Biochemist: How does a small protein grip a surface where greasy side chains sit among charged and polar ones? That is the problem posed by this TraR/DksA C4-type zinc finger protein from the Bacteroidota/Chlorobiota group.

The target sequence is: MKESVLTDKQKEEIREIIEQQIQEADKELKVLKELTAAVEPDSSIGRISRMDAINNKTVNDAAYRNTRTRLKRLKNVLEKVDDPDYGRCVRCGEPIAFGRIQIMPEKRVCVHCSK

The starting minibinder is: EIDELERKLDEFLRRLRNRRFPPRTLRRRMRDFIRRIQREFFPDSDEYTREEIRELLNEEDLGNYHNSYEILNFFRRIFRFLLRRVRAREAQ

Folding the sequences together gives this model.
């Protein structure tokens, strides 16, 4: 049986990172929501054709949904940082690289299992 | 050293945001920029740190970021990681 791979200091650092990323994801969602609503020409967009505007909406909608999902996962892992299994890949059980956790603490799978 | 790195990171992000590059171009420019930052600020960094960043930049998760704003936000998270590494080194 494998126990926690993160020290208490590392867990505290990751908790701070998660809290910071939650605050930022909230701001990102507000920007993305405005982007999904703002399909019409904008002076900052310049001379975007009507076809480019339609494509931007589709992409912005996907980015909004992806960011909303990430925010939900961030909130979930904030409650689980103290679990002994946090920091281990949920698919293979191997430790997730600490740098990966620092950048994407909401991802519960290692790079090999994330395909 | 931290201040200099932070300025370079902020300037790079500002430049990319203003140009509205497509995602594949953003990935390439990020890789080139990260290699330069590693040479300038992490000349003695071990292969493990370099490999971690390379894997993150090549991961298929970046393929799920179709919006330039979303990709730039991911770069910002990588940049915070780099700044934490420099801060930890200077706190030695």

Structural biologist: Its fifth helix lies across both hydrophobic and charged patches, while the preceding stretch adds mostly polar contacts. Every structure and verdict here is computed, with a predicted interface score standing in for experiment.

Biochemist: The first trial makes the binder swaps Ser45Arg, Asp61Glu and Tyr69Pro. Ser45 has no steady contact, Asp61 pairs with target Lys107, and Tyr69 rests on target Glu28, Val31 and Leu32.

Structural biologist: The combination is predicted to diminish binding. Arg45 and Glu61 find no steady partner, and Pro69 reaches only target Leu32. Losing the broad aromatic ring may contribute.

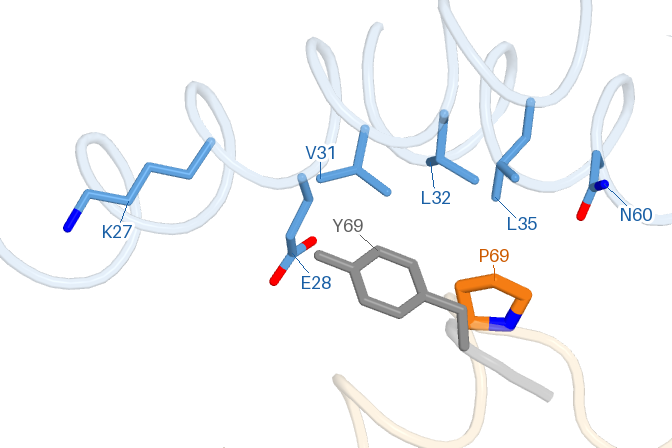
Tyr69Pro near target Glu28, Val31 and Leu32, with the old side chain gray, the new orange and target residues blue. Each close-up shows one of several predicted models, with close polar atoms joined by dashes; the text counts only contacts that most of the models share.

Biochemist: What about His66Tyr, Arg77Leu and Arg84Tyr? His66 grazes target Val59. Arg77 meets target Gln21 and Arg70 and pairs with Glu28, while Arg84 touches target Ile17 and the Gln102 backbone.

Structural biologist: They are far inferior by the score. No reliable pose emerges, so blaming the lost arginines is only a guess.

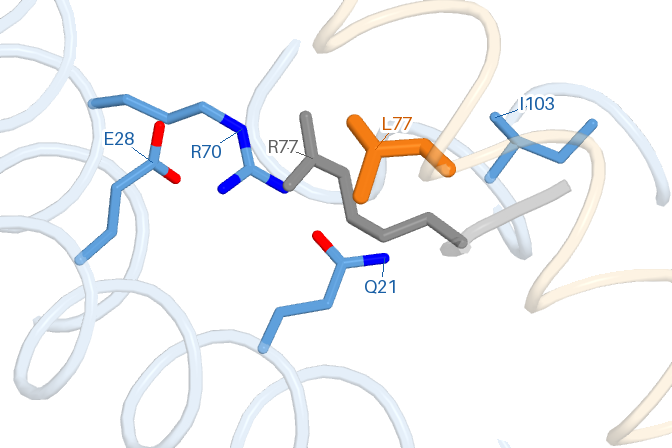
Arg77Leu with target Gln21, Glu28, Arg70 and Ile103.

Biochemist: Take Glu59Val and Asn67Met. Glu59 forms a salt bridge with target Arg100, and Asn67, in a loop, hydrogen-bonds to target Asn60.

Structural biologist: The pair is predicted to be harmful. Neither replacement holds a contact, the binder shifts, and its Phe74 leaves target Ile103. Hydrophobic side chains probably cannot replace those polar links.

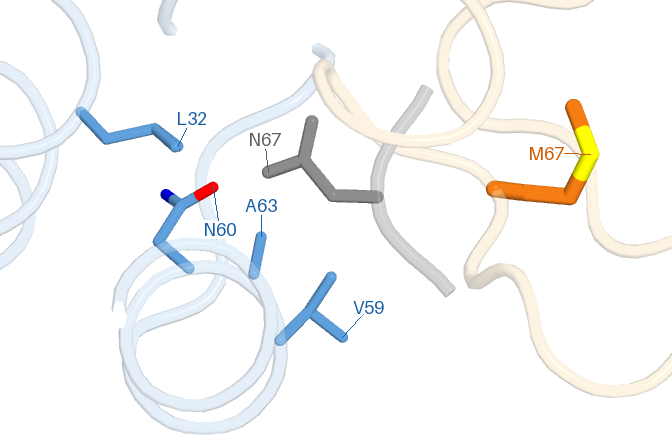
Asn67Met with target Val59, Asn60 and Ala63.

Biochemist: And Glu60Ala with Arg77Met? Glu60 only brushes target Lys115, and Arg77 has its bridge to target Glu28.

Structural biologist: Predicted binding falls sharply, leaving no trustworthy pose. Methionine offers length without charge, which may suit this polar patch poorly, though the alanine could also matter.

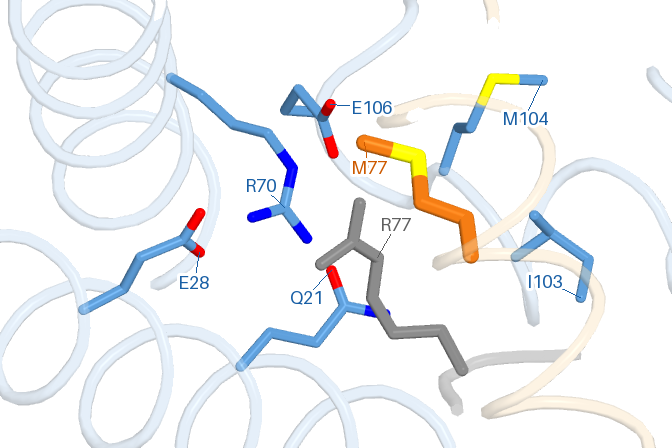
Arg77Met with target Gln21, Glu28 and Arg70.

Biochemist: Suppose Glu59Arg, Glu60Val and Asn67Gln replace the residues that meet target Arg100, Lys115 and Asn60, respectively.

Structural biologist: That design is far inferior by the score, and its placement is uncertain. Arg59 might repel target Arg100, but there are no dependable contacts to confirm it.

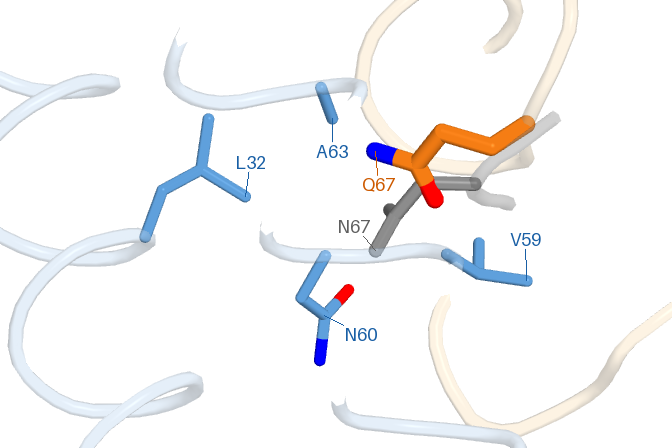
Asn67Gln with target Val59, Asn60 and Ala63.

Biochemist: How do Glu60Arg and Glu70Gln fare? Glu60 skims target Lys115, and Glu70 sits against target Ala63.

Structural biologist: They are predicted to be harmless, with no real gain. Arg60 has no steady partner. Gln70 hydrogen-bonds to the target's Asn66, Thr67 and Ala63 backbone, while binder Arg84 loses its backbone bond. Extra hydrogen bonds need not improve a design.

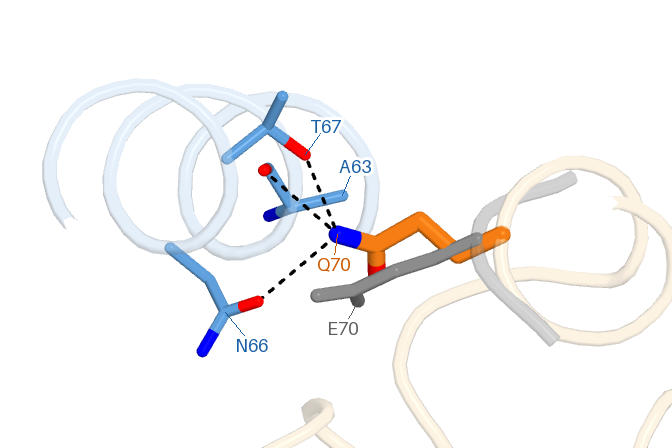
Glu70Gln with target Ala63, Asn66 and Thr67.

Biochemist: Consider Asn64Gln, Glu70Met and Asn73Ile. Asn64 makes a backbone hydrogen bond with target Asn66, Glu70 touches target Ala63, and Asn73 touches target Glu28.

Structural biologist: These swaps are predicted to diminish binding. Met70 and Ile73 still pack, but Gln64 loses the hydrogen bond, as does binder Asn67 with target Asn60. Binder Arg77 trades target Glu28 for Glu106. Greasier residues may disturb this polar network.

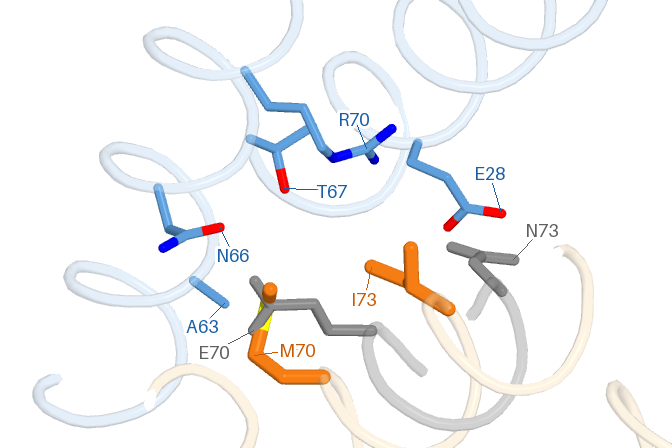
Glu70Met and Asn73Ile with target Glu28, Ala63 and Asn66.

Biochemist: Then Asp61Asn and Asn64Asp, at the salt bridge to target Lys107 and the hydrogen bond to target Asn66?

Structural biologist: The score is essentially unchanged. Asn61 has no steady contact and Asp64 merely grazes target Asn66, so both links seem dispensable here.

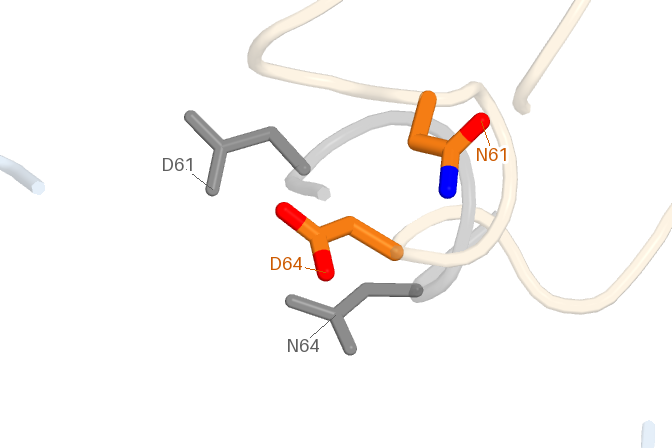
Asp61Asn and Asn64Asp, with the old binder overlaid on the new pose and no target residue near enough to draw.

Biochemist: What of Phe74Trp and Phe81His? Phe74 covers target Ile103 and Met104, and Phe81 lies against target Gly99, Gln102 and Ile103.

Structural biologist: Together they are predicted to be harmful. Trp74 loses steady contact. His81 keeps target Ile103 and hydrogen-bonds to Gln102 but leaves Gly99. Phenylalanine probably covers this hydrophobic patch better.

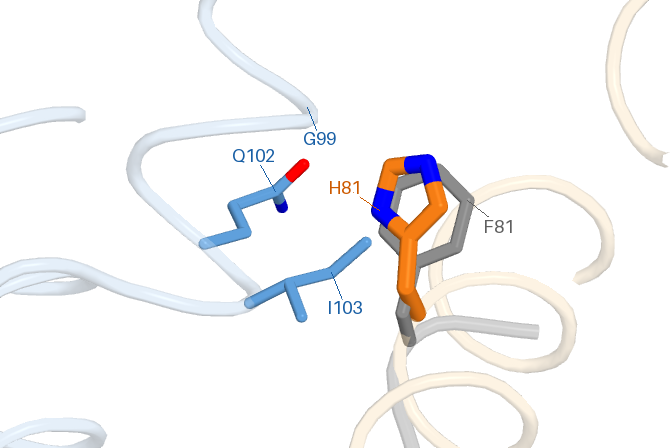
Phe81His with target Gly99, Gln102 and Ile103.

Biochemist: Now Tyr48Ala and Glu60Lys. Tyr48 has no steady target contact, and Glu60 lightly touches target Lys115.

Structural biologist: This pair is predicted to boost binding and becomes the incumbent. Ala48 stays clear of the target, Lys60 skims target Ser114 and Lys115, and binder His66 settles on target Val59. Binder Arg77 even loses its salt bridge, and Arg84 its backbone bond. The contacts don't explain the gain.

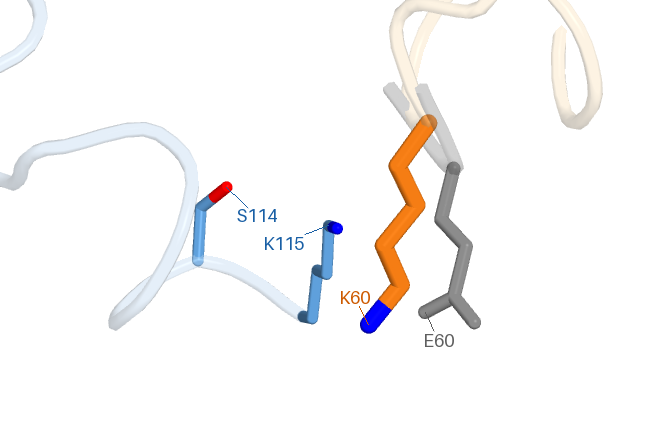
Glu60Lys with target Ser114 and Lys115.

Biochemist: On that incumbent come Glu52Tyr and Asn67Gln. Glu52 hydrogen-bonds to the backbone of target Gly99, while Asn67 bonds to target Asn60 and touches Ala63.

Structural biologist: The result is far inferior by the score. Tyr52 lies on target Ala97 and Gly99 without the hydrogen bond, and Gln67 has no steady contact. Glutamine keeps the amide, so the loop may need asparagine's shorter reach.

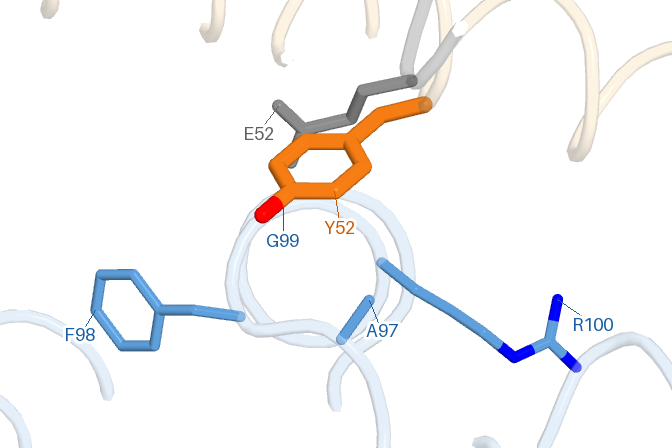
Glu52Tyr with target Ala97, Phe98, Gly99 and Arg100.

Biochemist: And Glu52Leu with Arg84Glu? Glu52 has that bond to target Gly99, and Arg84 leans on target Ile17.

Structural biologist: They are predicted to diminish binding greatly. Leu52 nestles against target Gly99, Arg100 and Ile103, but its side chain cannot hydrogen-bond. Glu84 loses contact, perhaps because it is shorter and acidic, with target Glu13 nearby.

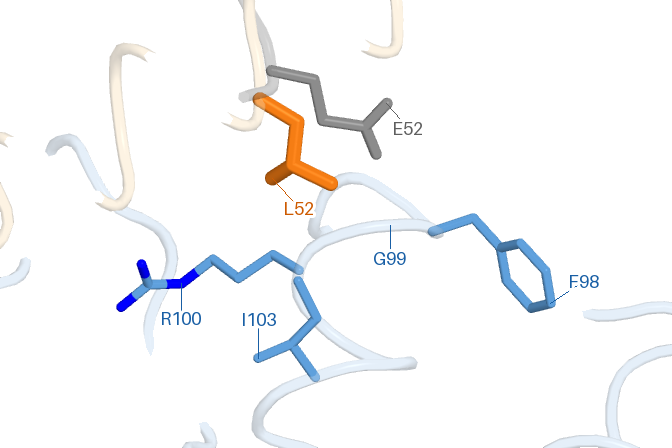
Glu52Leu with target Gly99, Arg100 and Ile103.

Biochemist: Next are Glu55Asp, Lys60Ser and Gly63Asp. Glu55 grazes target Val111, Lys60 grazes target Ser114 and Lys115, and Gly63 has no steady partner.

Structural biologist: The trio is predicted to be helpful and is carried forward as the incumbent. Asp55 and binder Asn58 pack against target Val111, Ser60 hydrogen-bonds to the backbone of target Ser114, and Asp63 makes no steady contact. Binder Asp61 leaves target Lys107 and takes over target Arg100 and Met104 from binder Glu59. Shorter side chains may let this edge sit closer, though no swap is isolated.

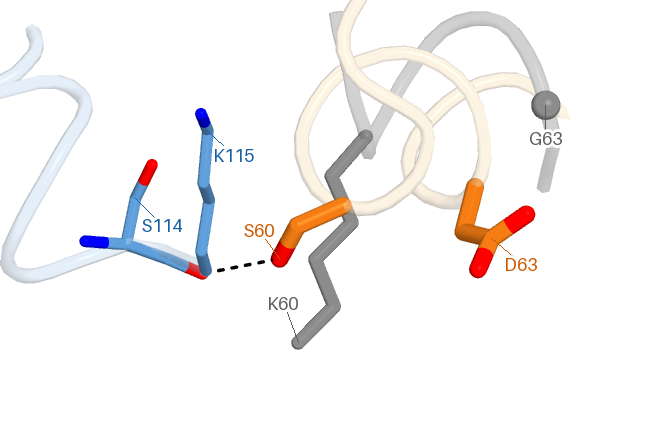
Lys60Ser and Gly63Asp with target Ser114 and Lys115.

Biochemist: What happens with Glu70Val, Phe74Trp and Arg84His? Glu70 touches target Ala63 and bonds to Asn66, Phe74 covers target Ile103 and Met104, and Arg84 now pairs with target Glu13 beside Ile17.

Structural biologist: They are predicted to be very harmful. Val70 meets target Glu28 instead, Trp74 keeps its partners, and His84 has only a hydrogen bond to target Glu13. Binder Asn58 and Ser60 lose their holds, suggesting that the disturbance spreads along the interface.

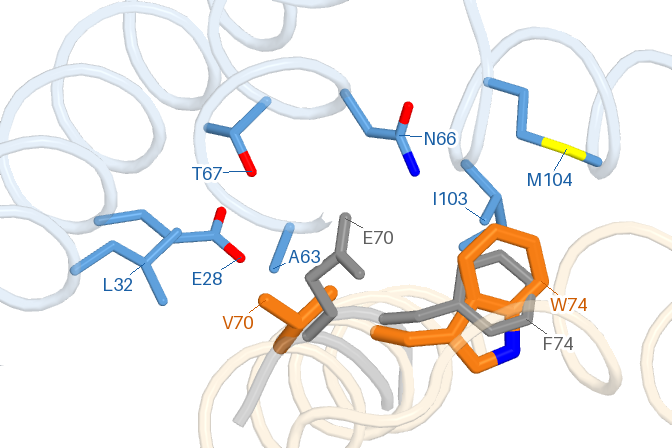
Glu70Val and Phe74Trp with target Glu28, Ala63, Asn66, Ile103 and Met104.

Biochemist: Take Glu70Tyr, Phe74Leu and Arg77Gln. Glu70 and Phe74 start with those same partners, and Arg77 touches target Gln21 and again pairs with Glu28, close to Arg70.

Structural biologist: By the score, this is far inferior. The binder shifts: Tyr70 bonds to target Lys107, Leu74 keeps only target Met104, and Gln77 bonds to target Gln21 and Glu24. Binder Glu52 and Ser60 lose their bonds to the target backbone, which the new contacts apparently cannot repay.

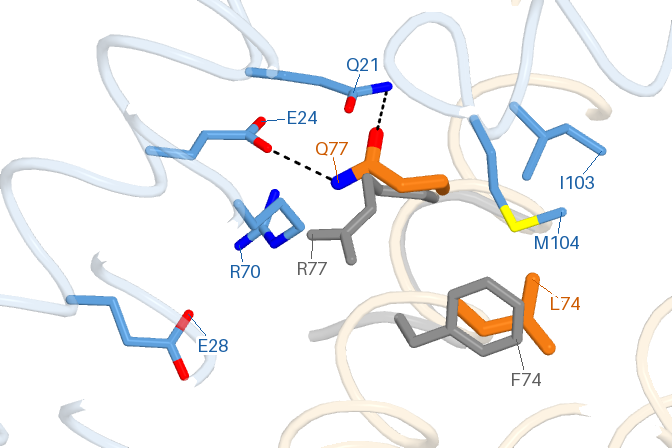
Arg77Gln and Phe74Leu with target Gln21, Glu24, Glu28, Ile103 and Met104.

Biochemist: How about Arg31Met and Leu62Arg, where neither original residue steadily touches the target?

Structural biologist: The pair is predicted to diminish binding. Met31 remains out of contact, while Arg62 bonds to target Ser114 and rests on Lys115. Binder Asn58, Ser60 and Asp61 lose their links to target Val111, Ser114 and Arg100, so the long arginine may displace a better arrangement.

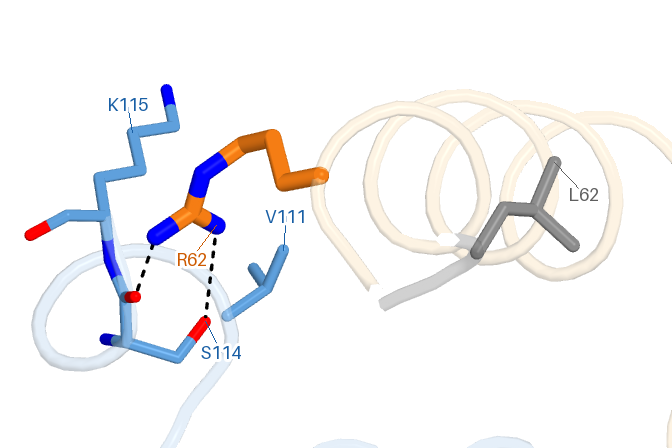
Leu62Arg with target Val111, Ser114 and Lys115, with the old binder overlaid on the new pose.

Biochemist: Which design comes out best overall?

Structural biologist: The one carrying Tyr48Ala, Glu55Asp, Glu60Ser (by way of lysine) and Gly63Asp. It is superior to the start by the score, and its predicted interface is confident.

Its sequence is: EIDELERKLDEFLRRLRNRRFPPRTLRRRMRDFIRRIQREFFPDSDEATREEIRDLLNESDLDNYHNSYEILNFFRRIFRFLLRRVRAREAQ

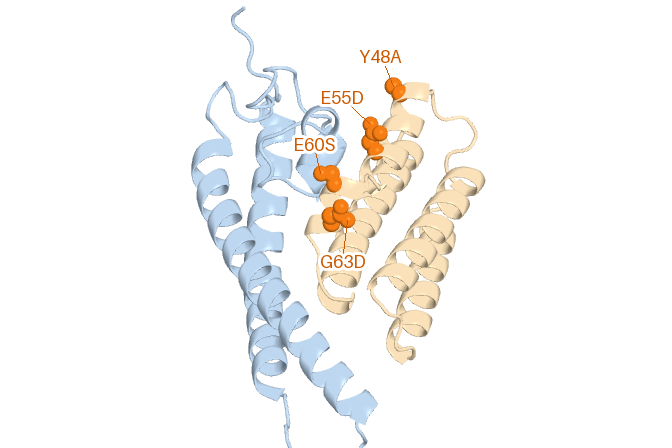
The whole final complex, target pale blue and binder pale orange, with side chains that differ from the start as orange spheres.

Biochemist: So what does this target want from a binder?

Structural biologist: The predictions favor hydrophobic cover for target Ile103 and Met104, supplied by binder Leu56, Phe74, Ile78 and Phe81, and an aromatic Tyr69 over target Val31 and Leu32. Binder Arg77, Arg80 and Arg84 offer long, positive side chains to target Glu28, Glu24 and Glu13. Hydrogen bonds come from binder Glu52 to the target Gly99 backbone, Asn67 to target Asn60, and Glu70 to target Asn66, with glutamine tolerated at binder position 70. Near target Val111 and Ser114, the predictions favor the short, polar Asp55 and Ser60.

They argue against replacing Arg77, Arg84 or Asn67, resizing Phe74, or putting hydrophobic residues at binder positions 52 and 70. Since every trial combines swaps, these preferences are inferences from recurring patterns.